# Fitting a nanobody to a RelE/ParE toxin

How does a protein grip a surface where oily side chains sit right beside charged ones? Burying nonpolar groups is generally rewarding, but burying a charge without a partner is costly. That is the problem posed by this largely helical site on a bacterial type II toxin-antitoxin system toxin of the RelE/ParE family. All structures and binding outcomes here come from computation, not measurement.

Target: MTIALSPQARQDLRQLYQQIAQDDPEAADRVLARTVEVIGMLASGGVEGREVHLADGRQVRTWPVPPYRIYYRKTAEVFQVVRVYHQARRSIER

Starting nanobody: QVQLQESGGGLVQAGGSLRLSCAASGTFSILEYMGWYRQAPGKERELVAGIWLGGPTNYADSVKGRFTISRDNAKNTVYLQMNSLKPEDTAVYYCAVRRFDIQDFEITPLYWGQGTQVTVSS

Predicted starting complex, target first:
């Protein structure tokens, strides 16, 4: 199984990391490590996130990494993170 | 760049135990997944055990209950405790890792070690 981040998901995660690291670099590292842990958990197949539709119509699954959420797709061959988005902001879901 | 150093292989009698180690070194990165694979002569490489950063593990059916995978994140090291060894476990054992690259915010393909020989005599 291939694990990848979409270009937008990479940008989302970079912005998240940078925002936290401005005030607390160690907290930024912990959030990043926890995000990678959750990606591995979802990719391993032990649990599945709930299905949602993004505002642009894409059907994806979602899982929380407070204060953020991961939005992802999973097939037999590919696990792809589509977005990483702040829970407290306006939803990108329909 | 990542470098992998496997150790702990060798010759052991059937019923014995070995502990394999694989230390990863290189630039700053998160090791998202670490695993052990093996290849016996004339056979294809197969998964033995894998462990994700968050703790989930998987095992080949042939080793369940006999082998235990673990990792020490502070040392970037993965271990394989192999108990109740059988002649059928004879193979070259390979460490493999998957990184999250902090510089590019990407998950990389599996990177493979050079392998360590395990020989189980009857």
């Amino acid at each position: 199984m291939t694990i990848a981040l979409s270009p937008q998901a990479r940008q989302d995660l970079r912005q998240l990391y940078q925002q936290i690291a401005q005030d607390d670099p160690e907290a930024a590292d912990r959030v990043l490590a926890r995000t990678v842990e959750v990606i591995g958990m979802l990719a391993s197949g032990g649990v599945e996130g709930r299905e949602v539709h993004l505002a642009d119509g894409r059907q994806v699954r979602t899982w929380p990494v407070p204060p953020y959420r991961i939005y992802y797709r999973k097939t037999a061959e590919v696990f792809q993170v589509v977005r990483v988005y702040h829970q407290a902001r306006r939803s990108i879901e329909r | 760049q990542v470098q992998l150093q496997e150790s702990g292989g060798g010759l052991v009698q059937a019923g014995g135990s070995l502990r394999l180690s694989c230390a990863a070194s290189g630039t700053f990165s998160i090791l998202e997944y670490m695993g052990w694979y093996r290849q016996a002569p004339g056979k294809e490489r197969e998964l033995v055990a894998g462990i994700w950063l968050g703790g989930p593990t998987n095992y080949a059916d042939s080793v369940k209950g006999r082998f235990t995978i673990s990792r020490d994140n502070a040392k970037n090291t993965v271990y394989l405790q192999m108990n109740s060894l059988k002649p059928e476990d004879t193979a070259v054992y390979y460490c493999a890792v998957r990184r999250f690259d902090i510089q590019d915010f990407e998950i990389t393909p599996l990177y493979w070690g050079q392998g360590t020989q395990v020989t189980v005599s009857s």

Numbering runs sequentially along each chain, not by an antibody scheme. Mutations are always in the binder, and each mutant is compared with its parent, the best design so far.

## Ile30Glu/Gly54Leu

Q: Ile30, in the CDR1 loop, packs against target Leu32 and Val36, while Gly54 in CDR2 grazes target Glu37. What's the verdict on Ile30Glu/Gly54Leu?

A: Unfavourable, with much weaker predicted binding and no reliable pose. A charge against nonpolar residues may be costly, as may leucine's bulk.

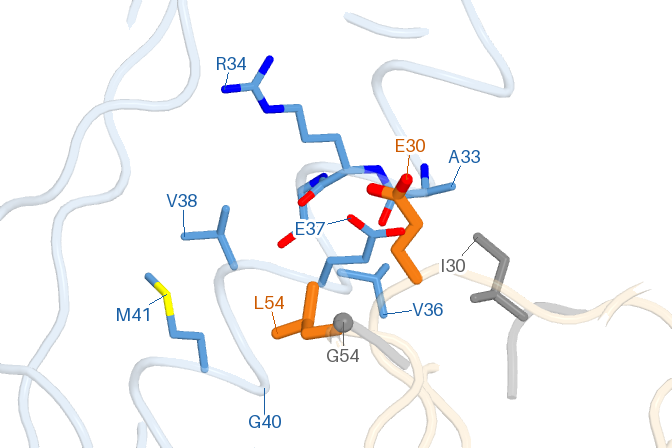
Ile30Glu/Gly54Leu overlaid on the parent's pose near target Val36 and Glu37, with old side chains gray, new ones orange and target residues blue. Only one of the repeated predictions is pictured each time, with dashes for its possible hydrogen bonds; a bond that most other predictions lack is treated as absent in the text.

## Arg98Ser/Phe100Tyr

Q: In CDR3, Arg98 rests on target Ile3, and Phe100 on target Leu13, Leu32 and Val36. Would Arg98Ser/Phe100Tyr make the complex more or less stable?

A: Far less stable, the model says, with no convincing pose. Serine loses reach, and tyrosine may bury an unpaired hydroxyl.

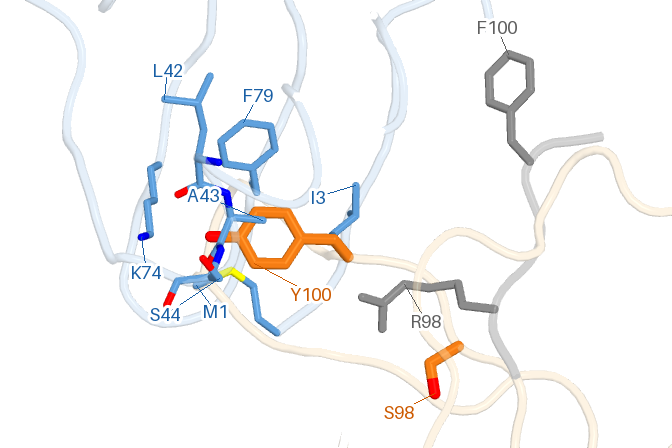
Arg98Ser/Phe100Tyr overlaid on the parent's pose, near target Met1 and Ile3.

## Glu32Asp/Pro56Glu/Phe100Leu

Q: Glu32 (CDR1) touches target Val36, Pro56 (CDR2) brushes target Met41 and Ser44, and Phe100 occupies its nonpolar patch. Weaker or stronger with Glu32Asp/Pro56Glu/Phe100Leu?

A: Much weaker in prediction, and the placement is uncertain. The added charge or either shortened side chain could be responsible.

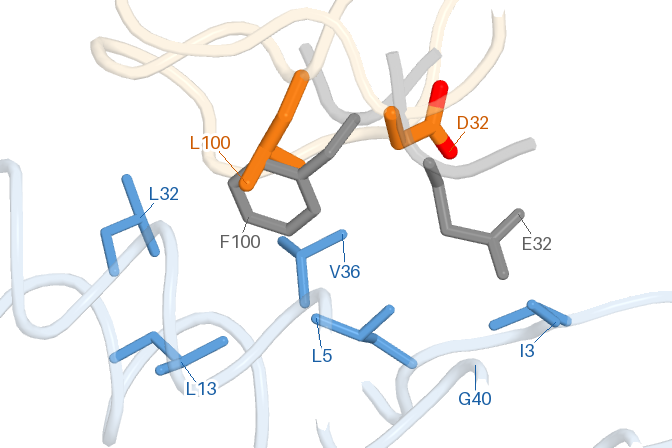
Phe100Leu and Glu32Asp with target Leu13, Leu32 and Val36.

## Asp104Phe/Phe105Asn/Glu106Ser

Q: In CDR3, Asp104 skims target Arg10 and Arg14, Phe105 lies against target Leu13, Arg14, Tyr17 and Leu32, and Glu106 forms a salt bridge with Arg10. How does Asp104Phe/Phe105Asn/Glu106Ser fare?

A: Very unfavourably for predicted binding, with no dependable pose. Removing both a well-packed ring and the acids facing arginines probably costs too much.

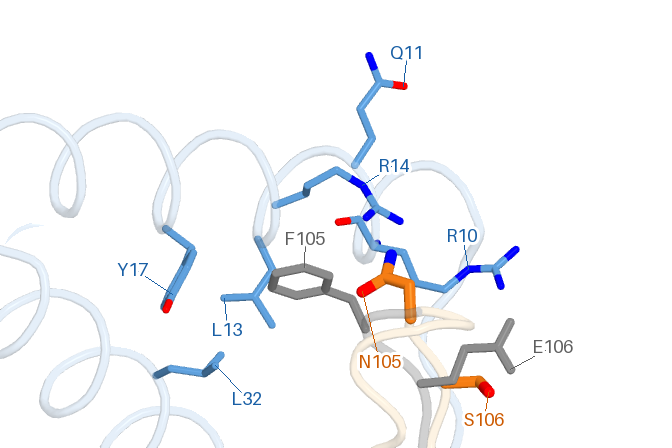
Phe105Asn and Glu106Ser overlaid on the parent's pose, near target Arg10, Arg14 and Tyr17.

## Phe100Tyr/Ile102Phe

Q: Phe100 and its CDR3 neighbour Ile102 both contact target Leu32. Does Phe100Tyr/Ile102Phe raise or lower stability?

A: Computed stability falls sharply, and no clear pose emerges. Tyrosine is again a suspect, though the extra ring might cause crowding.

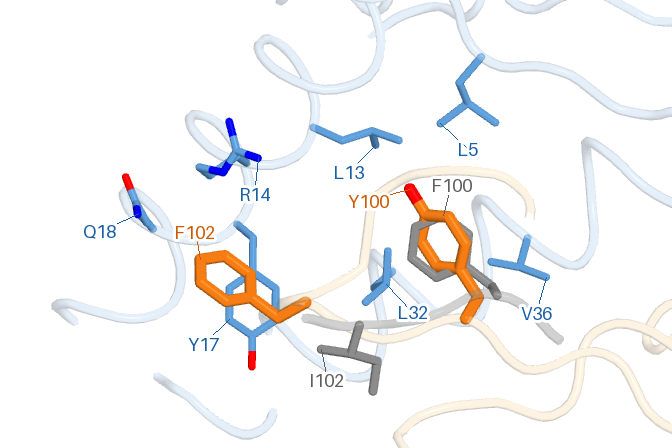
Phe100Tyr/Ile102Phe with target Leu13, Tyr17 and Leu32.

## Arg98Phe/Phe100Ile

Q: Arg98 covers target Ile3, and Phe100 spans target Leu13, Leu32 and Val36. Weaker or stronger with Arg98Phe/Phe100Ile?

A: Predicted to be far weaker, without a trustworthy pose. Both replacements are hydrophobic, which suggests that oiliness alone is not enough.

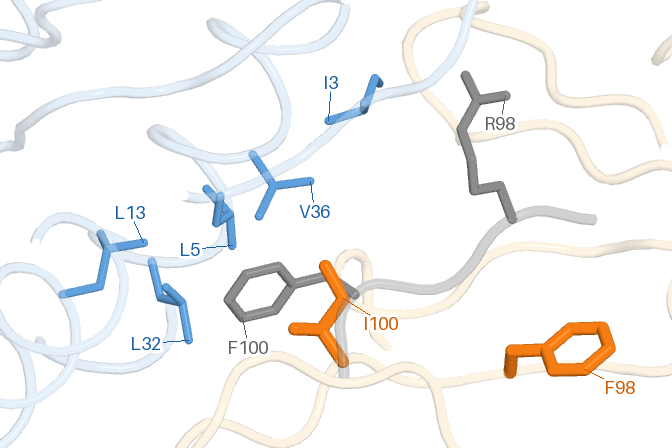
Arg98Phe/Phe100Ile with target Ile3, Leu13 and Val36.

## Arg98Gln/Asp104Arg

Q: Arg98 leans on target Ile3, and Asp104 lightly touches target Arg10 and Arg14. What's the verdict on Arg98Gln/Asp104Arg?

A: Unfavourable: modelled binding drops steeply and the pose is unresolved. Arg104 may be repelled by those arginines, and glutamine may be too short.

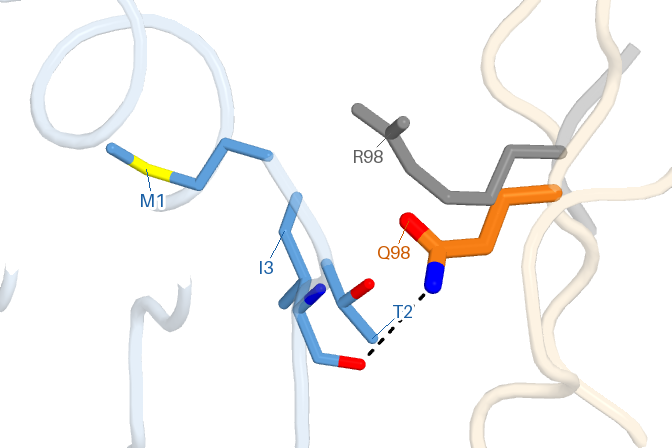
Arg98Gln with target Met1, Thr2 and Ile3.

## Ile102Arg/Gln103Arg

Q: Ile102 sits on target Leu32, and neighbouring Gln103 just reaches target Arg14. With Ile102Arg/Gln103Arg, is the complex more or less stable?

A: More stable in prediction, so this becomes the parent. The arginines keep the same contacts, which leaves the gain unexplained, though nearby target Asp29 may welcome positive charge.

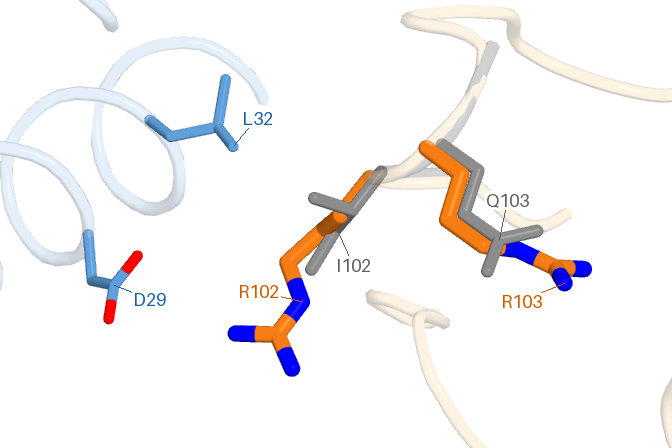
Ile102Arg/Gln103Arg with target Asp29 and Leu32.

## Arg98Tyr/Phe105Leu

Q: Arg98 meets target Ile3, and Phe105 nestles among target Leu13, Arg14, Tyr17 and Leu32. Weaker or stronger with Arg98Tyr/Phe105Leu?

A: Much weaker, by computation, with no settled pose. Leucine may not fill the ring's space, and position 98 again loses its flexible, positive side chain.

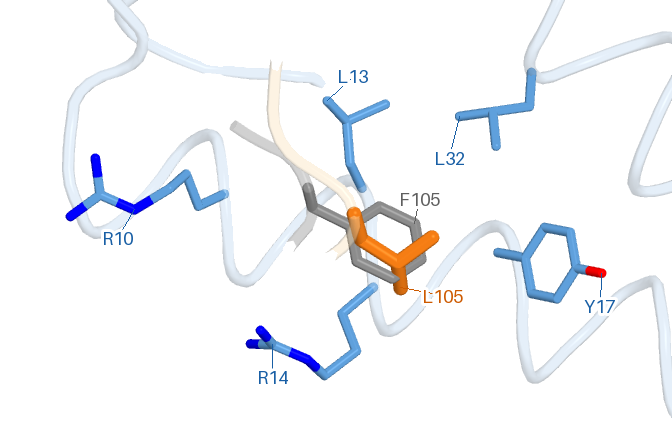
Phe105Leu with target Leu13, Arg14 and Tyr17.

## Trp52Tyr/Phe105Val

Q: Trp52 in CDR2 lies over target Gly40 and Ser44, while Phe105 reaches target Leu13 and Tyr17. How does Trp52Tyr/Phe105Val turn out?

A: Predicted binding is far poorer, and the model cannot place the binder reliably. Both side chains shrink, probably leaving gaps.

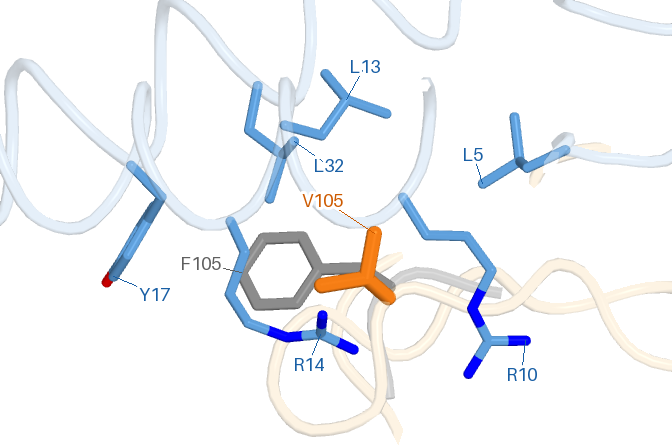
Phe105Val with target Leu13, Tyr17 and Leu32.

## Pro56Ile/Arg98Lys/Thr108Ser

Q: Pro56 grazes target Met41 and Ser44, Arg98 contacts target Ile3, and Thr108 in CDR3 has no steady partner. Would Pro56Ile/Arg98Lys/Thr108Ser stabilize or destabilize the complex?

A: The modelled complex is much less stable. Ile56 packs more fully, but Lys98 only brushes target Met1. Binder Phe100 loses target Leu13, and a backbone hydrogen bond between binder Asp104 and target Arg14 disappears. CDR3 may have shifted, despite new contacts elsewhere.

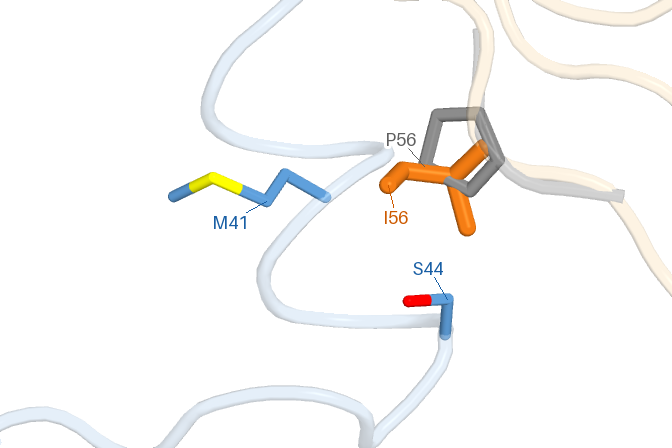
Pro56Ile with target Met41 and Ser44.

## Glu32Asn/Arg103Phe

Q: Glu32 rests against target Val36, and Arg103 skims target Arg14. Weaker or stronger with Glu32Asn/Arg103Phe?

A: Far weaker in the model. Asn32 adds a hydrogen bond to the Val36 backbone, and Phe103 still skims Arg14. However, binder Arg102 leaves target Leu32, and binder Asp104 loses a backbone hydrogen bond with target Arg10, again hinting at a disturbed CDR3.

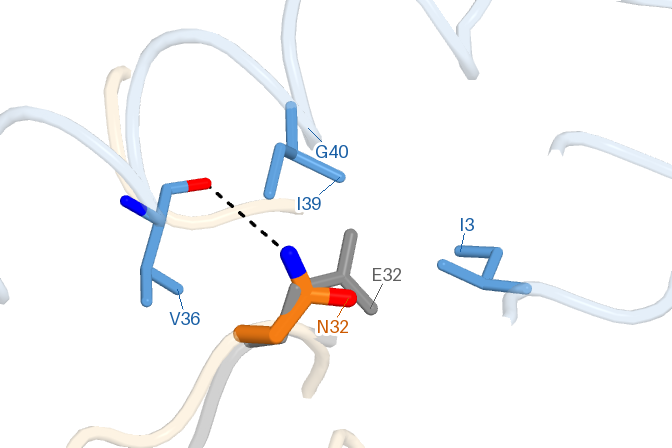
Glu32Asn with target Val36, Ile39 and Gly40.

## Glu32Ile/Pro56Ile

Q: Glu32 contacts target Val36, and Pro56 only glances off target Met41 and Ser44. What's the verdict on Glu32Ile/Pro56Ile?

A: Favourable: predicted binding improves, and both mutations carry forward. Ile32 packs against target Val36, Ile39 and Gly40, and Ile56 against target Met41, Ser44 and Gly46. Binder Trp52 gains target Ile3 and Ala43, and binder Arg98 hydrogen-bonds to the backbone of target Met1. Broader nonpolar packing seems to outweigh losing the same Asp104 hydrogen bond.

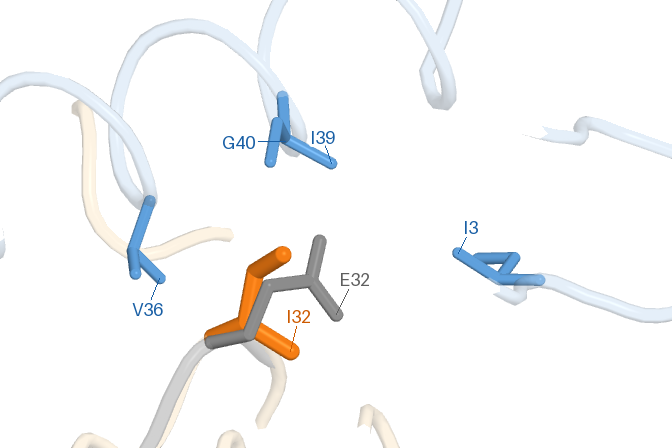
Glu32Ile with target Val36, Ile39 and Gly40.

## Ile56Val/Phe100Leu/Phe105Ile

Q: Ile56 covers target Met41, Ser44 and Gly46. Phe100 spans target Leu13, Leu32 and Val36, and Phe105 stretches from target Arg10 to Tyr17. More or less stable with Ile56Val/Phe100Leu/Phe105Ile?

A: Much less stable, as computed. Val56 keeps only Met41, Leu100 keeps only Leu32, and Ile105 loses Arg10 and Tyr17. CDR1 also sheds contacts. The smaller side chains apparently cannot span this surface.

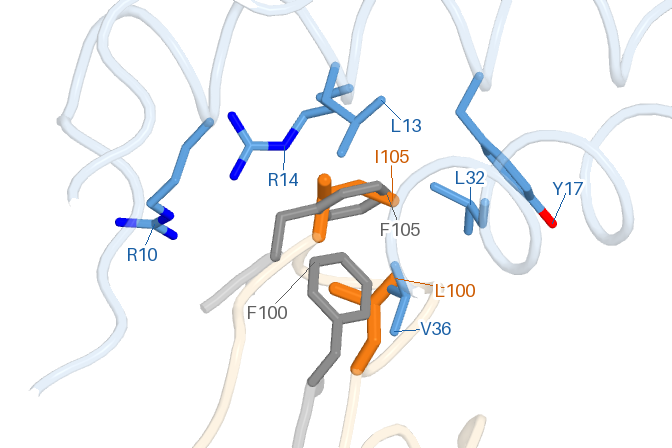
Phe105Ile and Phe100Leu with target Leu13, Tyr17 and Leu32.

## Leu53Phe/Phe100Glu

Q: Leu53 in CDR2 lies on target Val36 and Glu37, and Phe100 on target Leu13, Leu32 and Val36. Weaker or stronger with Leu53Phe/Phe100Glu?

A: Expected to be far weaker, with no credible pose. A carboxylate in that oily patch is the likeliest cause, though Phe53 is not tested alone.

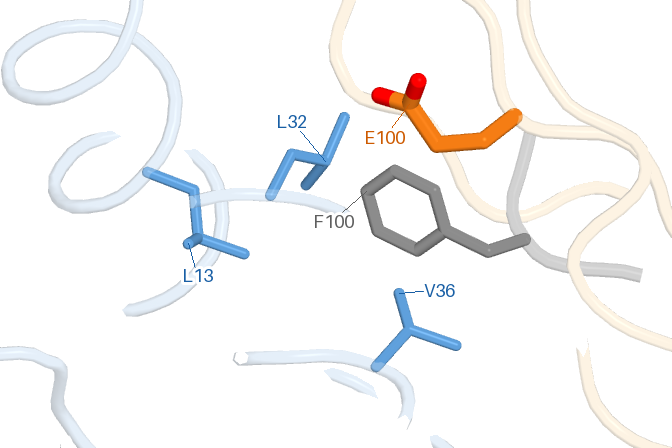
Phe100Glu with target Leu13, Leu32 and Val36.

## Leu31Phe/Arg98Lys/Pro109Gly

Q: Leu31 (CDR1) and Pro109 (CDR3) make no lasting target contact, while Arg98 touches target Ile3 and hydrogen-bonds to the Met1 backbone. How does Leu31Phe/Arg98Lys/Pro109Gly fare?

A: Favourably: predicted binding improves, giving a new parent. Lys98 keeps both interactions, and Phe31 and Gly109 still have no steady partner, so contacts don't explain the gain. Loop shape might. Lysine also appeared in an earlier losing mutant, so context seems to matter.

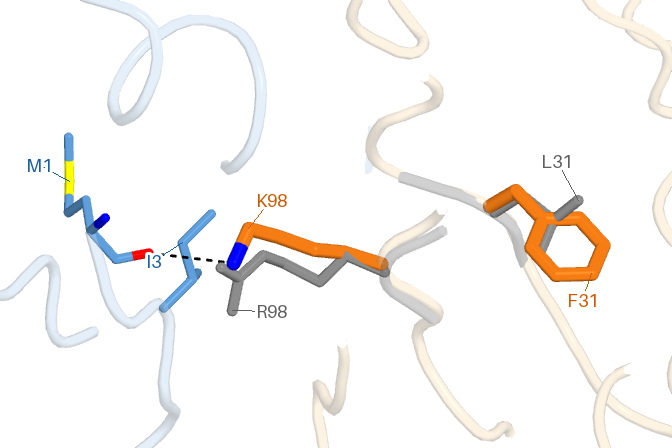
Arg98Lys and Leu31Phe with target Met1 and Ile3.

## Phe100Ile/Arg103Ala

Q: Phe100 packs against target Leu13, Leu32 and Val36, and Arg103 brushes target Arg14. Would Phe100Ile/Arg103Ala make the complex more or less stable?

A: Far less stable in prediction. Ile100 only grazes its patch, and Ala103 has no steady contact. Binder Lys98 loses target Met1 and Ile3, and binder Phe105 loses target Arg10. The ring at 100 may help seat the whole loop.

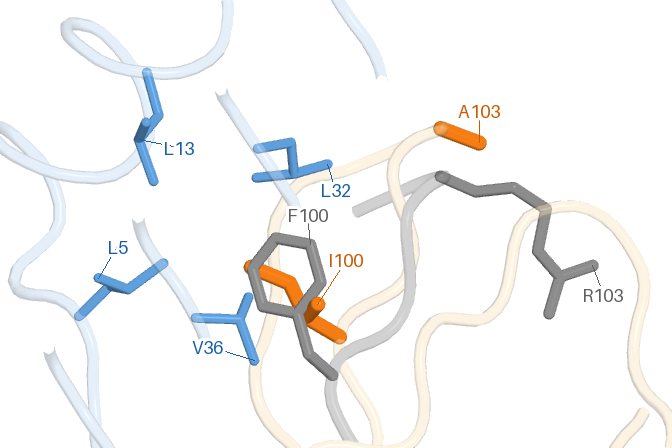
Phe100Ile/Arg103Ala with target Leu5, Leu13, Leu32 and Val36.

## Ile56Asn/Arg102Ile

Q: Ile56 rests on target Met41 and Ser44. Arg102 contacts target Leu32 and, in this parent, forms a salt bridge with target Asp29. Weaker or stronger with Ile56Asn/Arg102Ile?

A: Weaker, the model predicts. Asn56 hydrogen-bonds to Ser44 but gives up Met41, Ile102 keeps Leu32 without the salt bridge, and binder Phe100 loses target Leu13. The new bond probably cannot repay those losses.

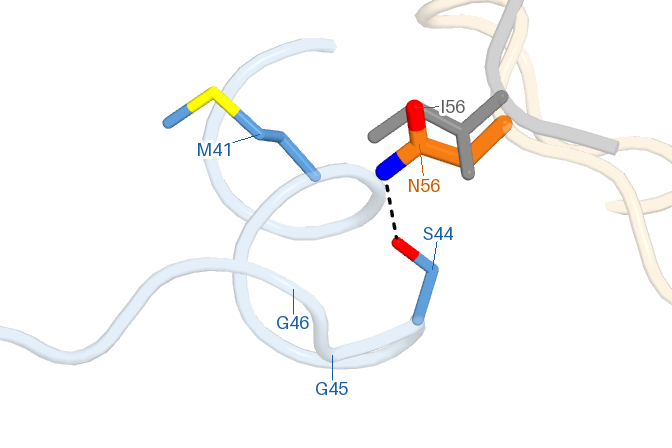
Ile56Asn with target Met41 and Ser44.

## Ile30Leu/Phe100Leu

Q: Ile30 and Phe100 both touch target Val36, and Phe100 also reaches target Leu13 and Leu32. What's the verdict on Ile30Leu/Phe100Leu?

A: Unfavourable, with much weaker predicted binding. Leu30 adds Leu32, but Leu100 retains only that residue. Binder Ile32 loses target Ile39 and Gly40, and binder Trp52 loses target Ala43, suggesting that the binder sits differently without the ring.

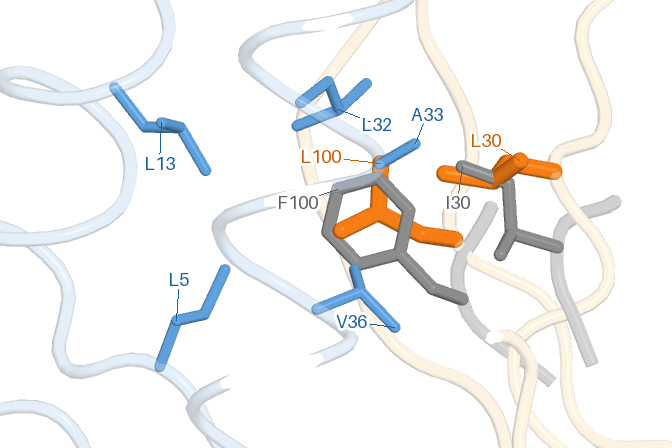
Ile30Leu/Phe100Leu with target Leu13, Leu32 and Val36.

## What this target wants

The best design combines Ile102Arg/Gln103Arg, Glu32Ile/Pro56Ile and Leu31Phe/Arg98Lys/Pro109Gly. It is predicted to bind far better than the start, with a confidently modelled interface.

Final nanobody: QVQLQESGGGLVQAGGSLRLSCAASGTFSIFIYMGWYRQAPGKERELVAGIWLGGITNYADSVKGRFTISRDNAKNTVYLQMNSLKPEDTAVYYCAVKRFDRRDFEITGLYWGQGTQVTVSS

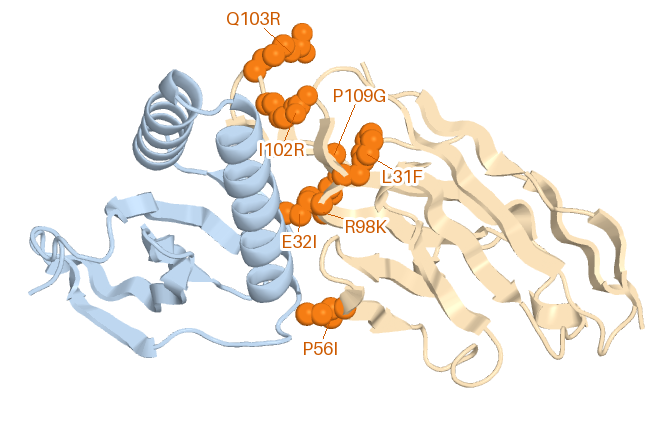
The final complex, with the target pale blue, the binder pale orange and the changed side chains as orange spheres.

The predictions favour phenylalanine at binder position 100, over target Leu13, Leu32 and Val36, and at 105, beside target Leu13, Arg14 and Tyr17. Every mutant replacing either ring fares far worse, although each carries other mutations too.

Around them, the models favour nonpolar side chains at binder Ile30, Ile32, Trp52, Leu53 and Ile56 along the target helix from Val36 to Ser44, and at binder Ile107 on target Ile3 and Leu5. Charges suit places where they have partners: binder Arg102 with target Asp29, binder Glu106 with target Arg10, and binder lysine or arginine at 98 with the backbone of target Met1.

The predictions argue against shrinking the rings, putting polar groups into the oily patch, facing the target's arginines with another at 104, and trading broad packing for a lone hydrogen bond.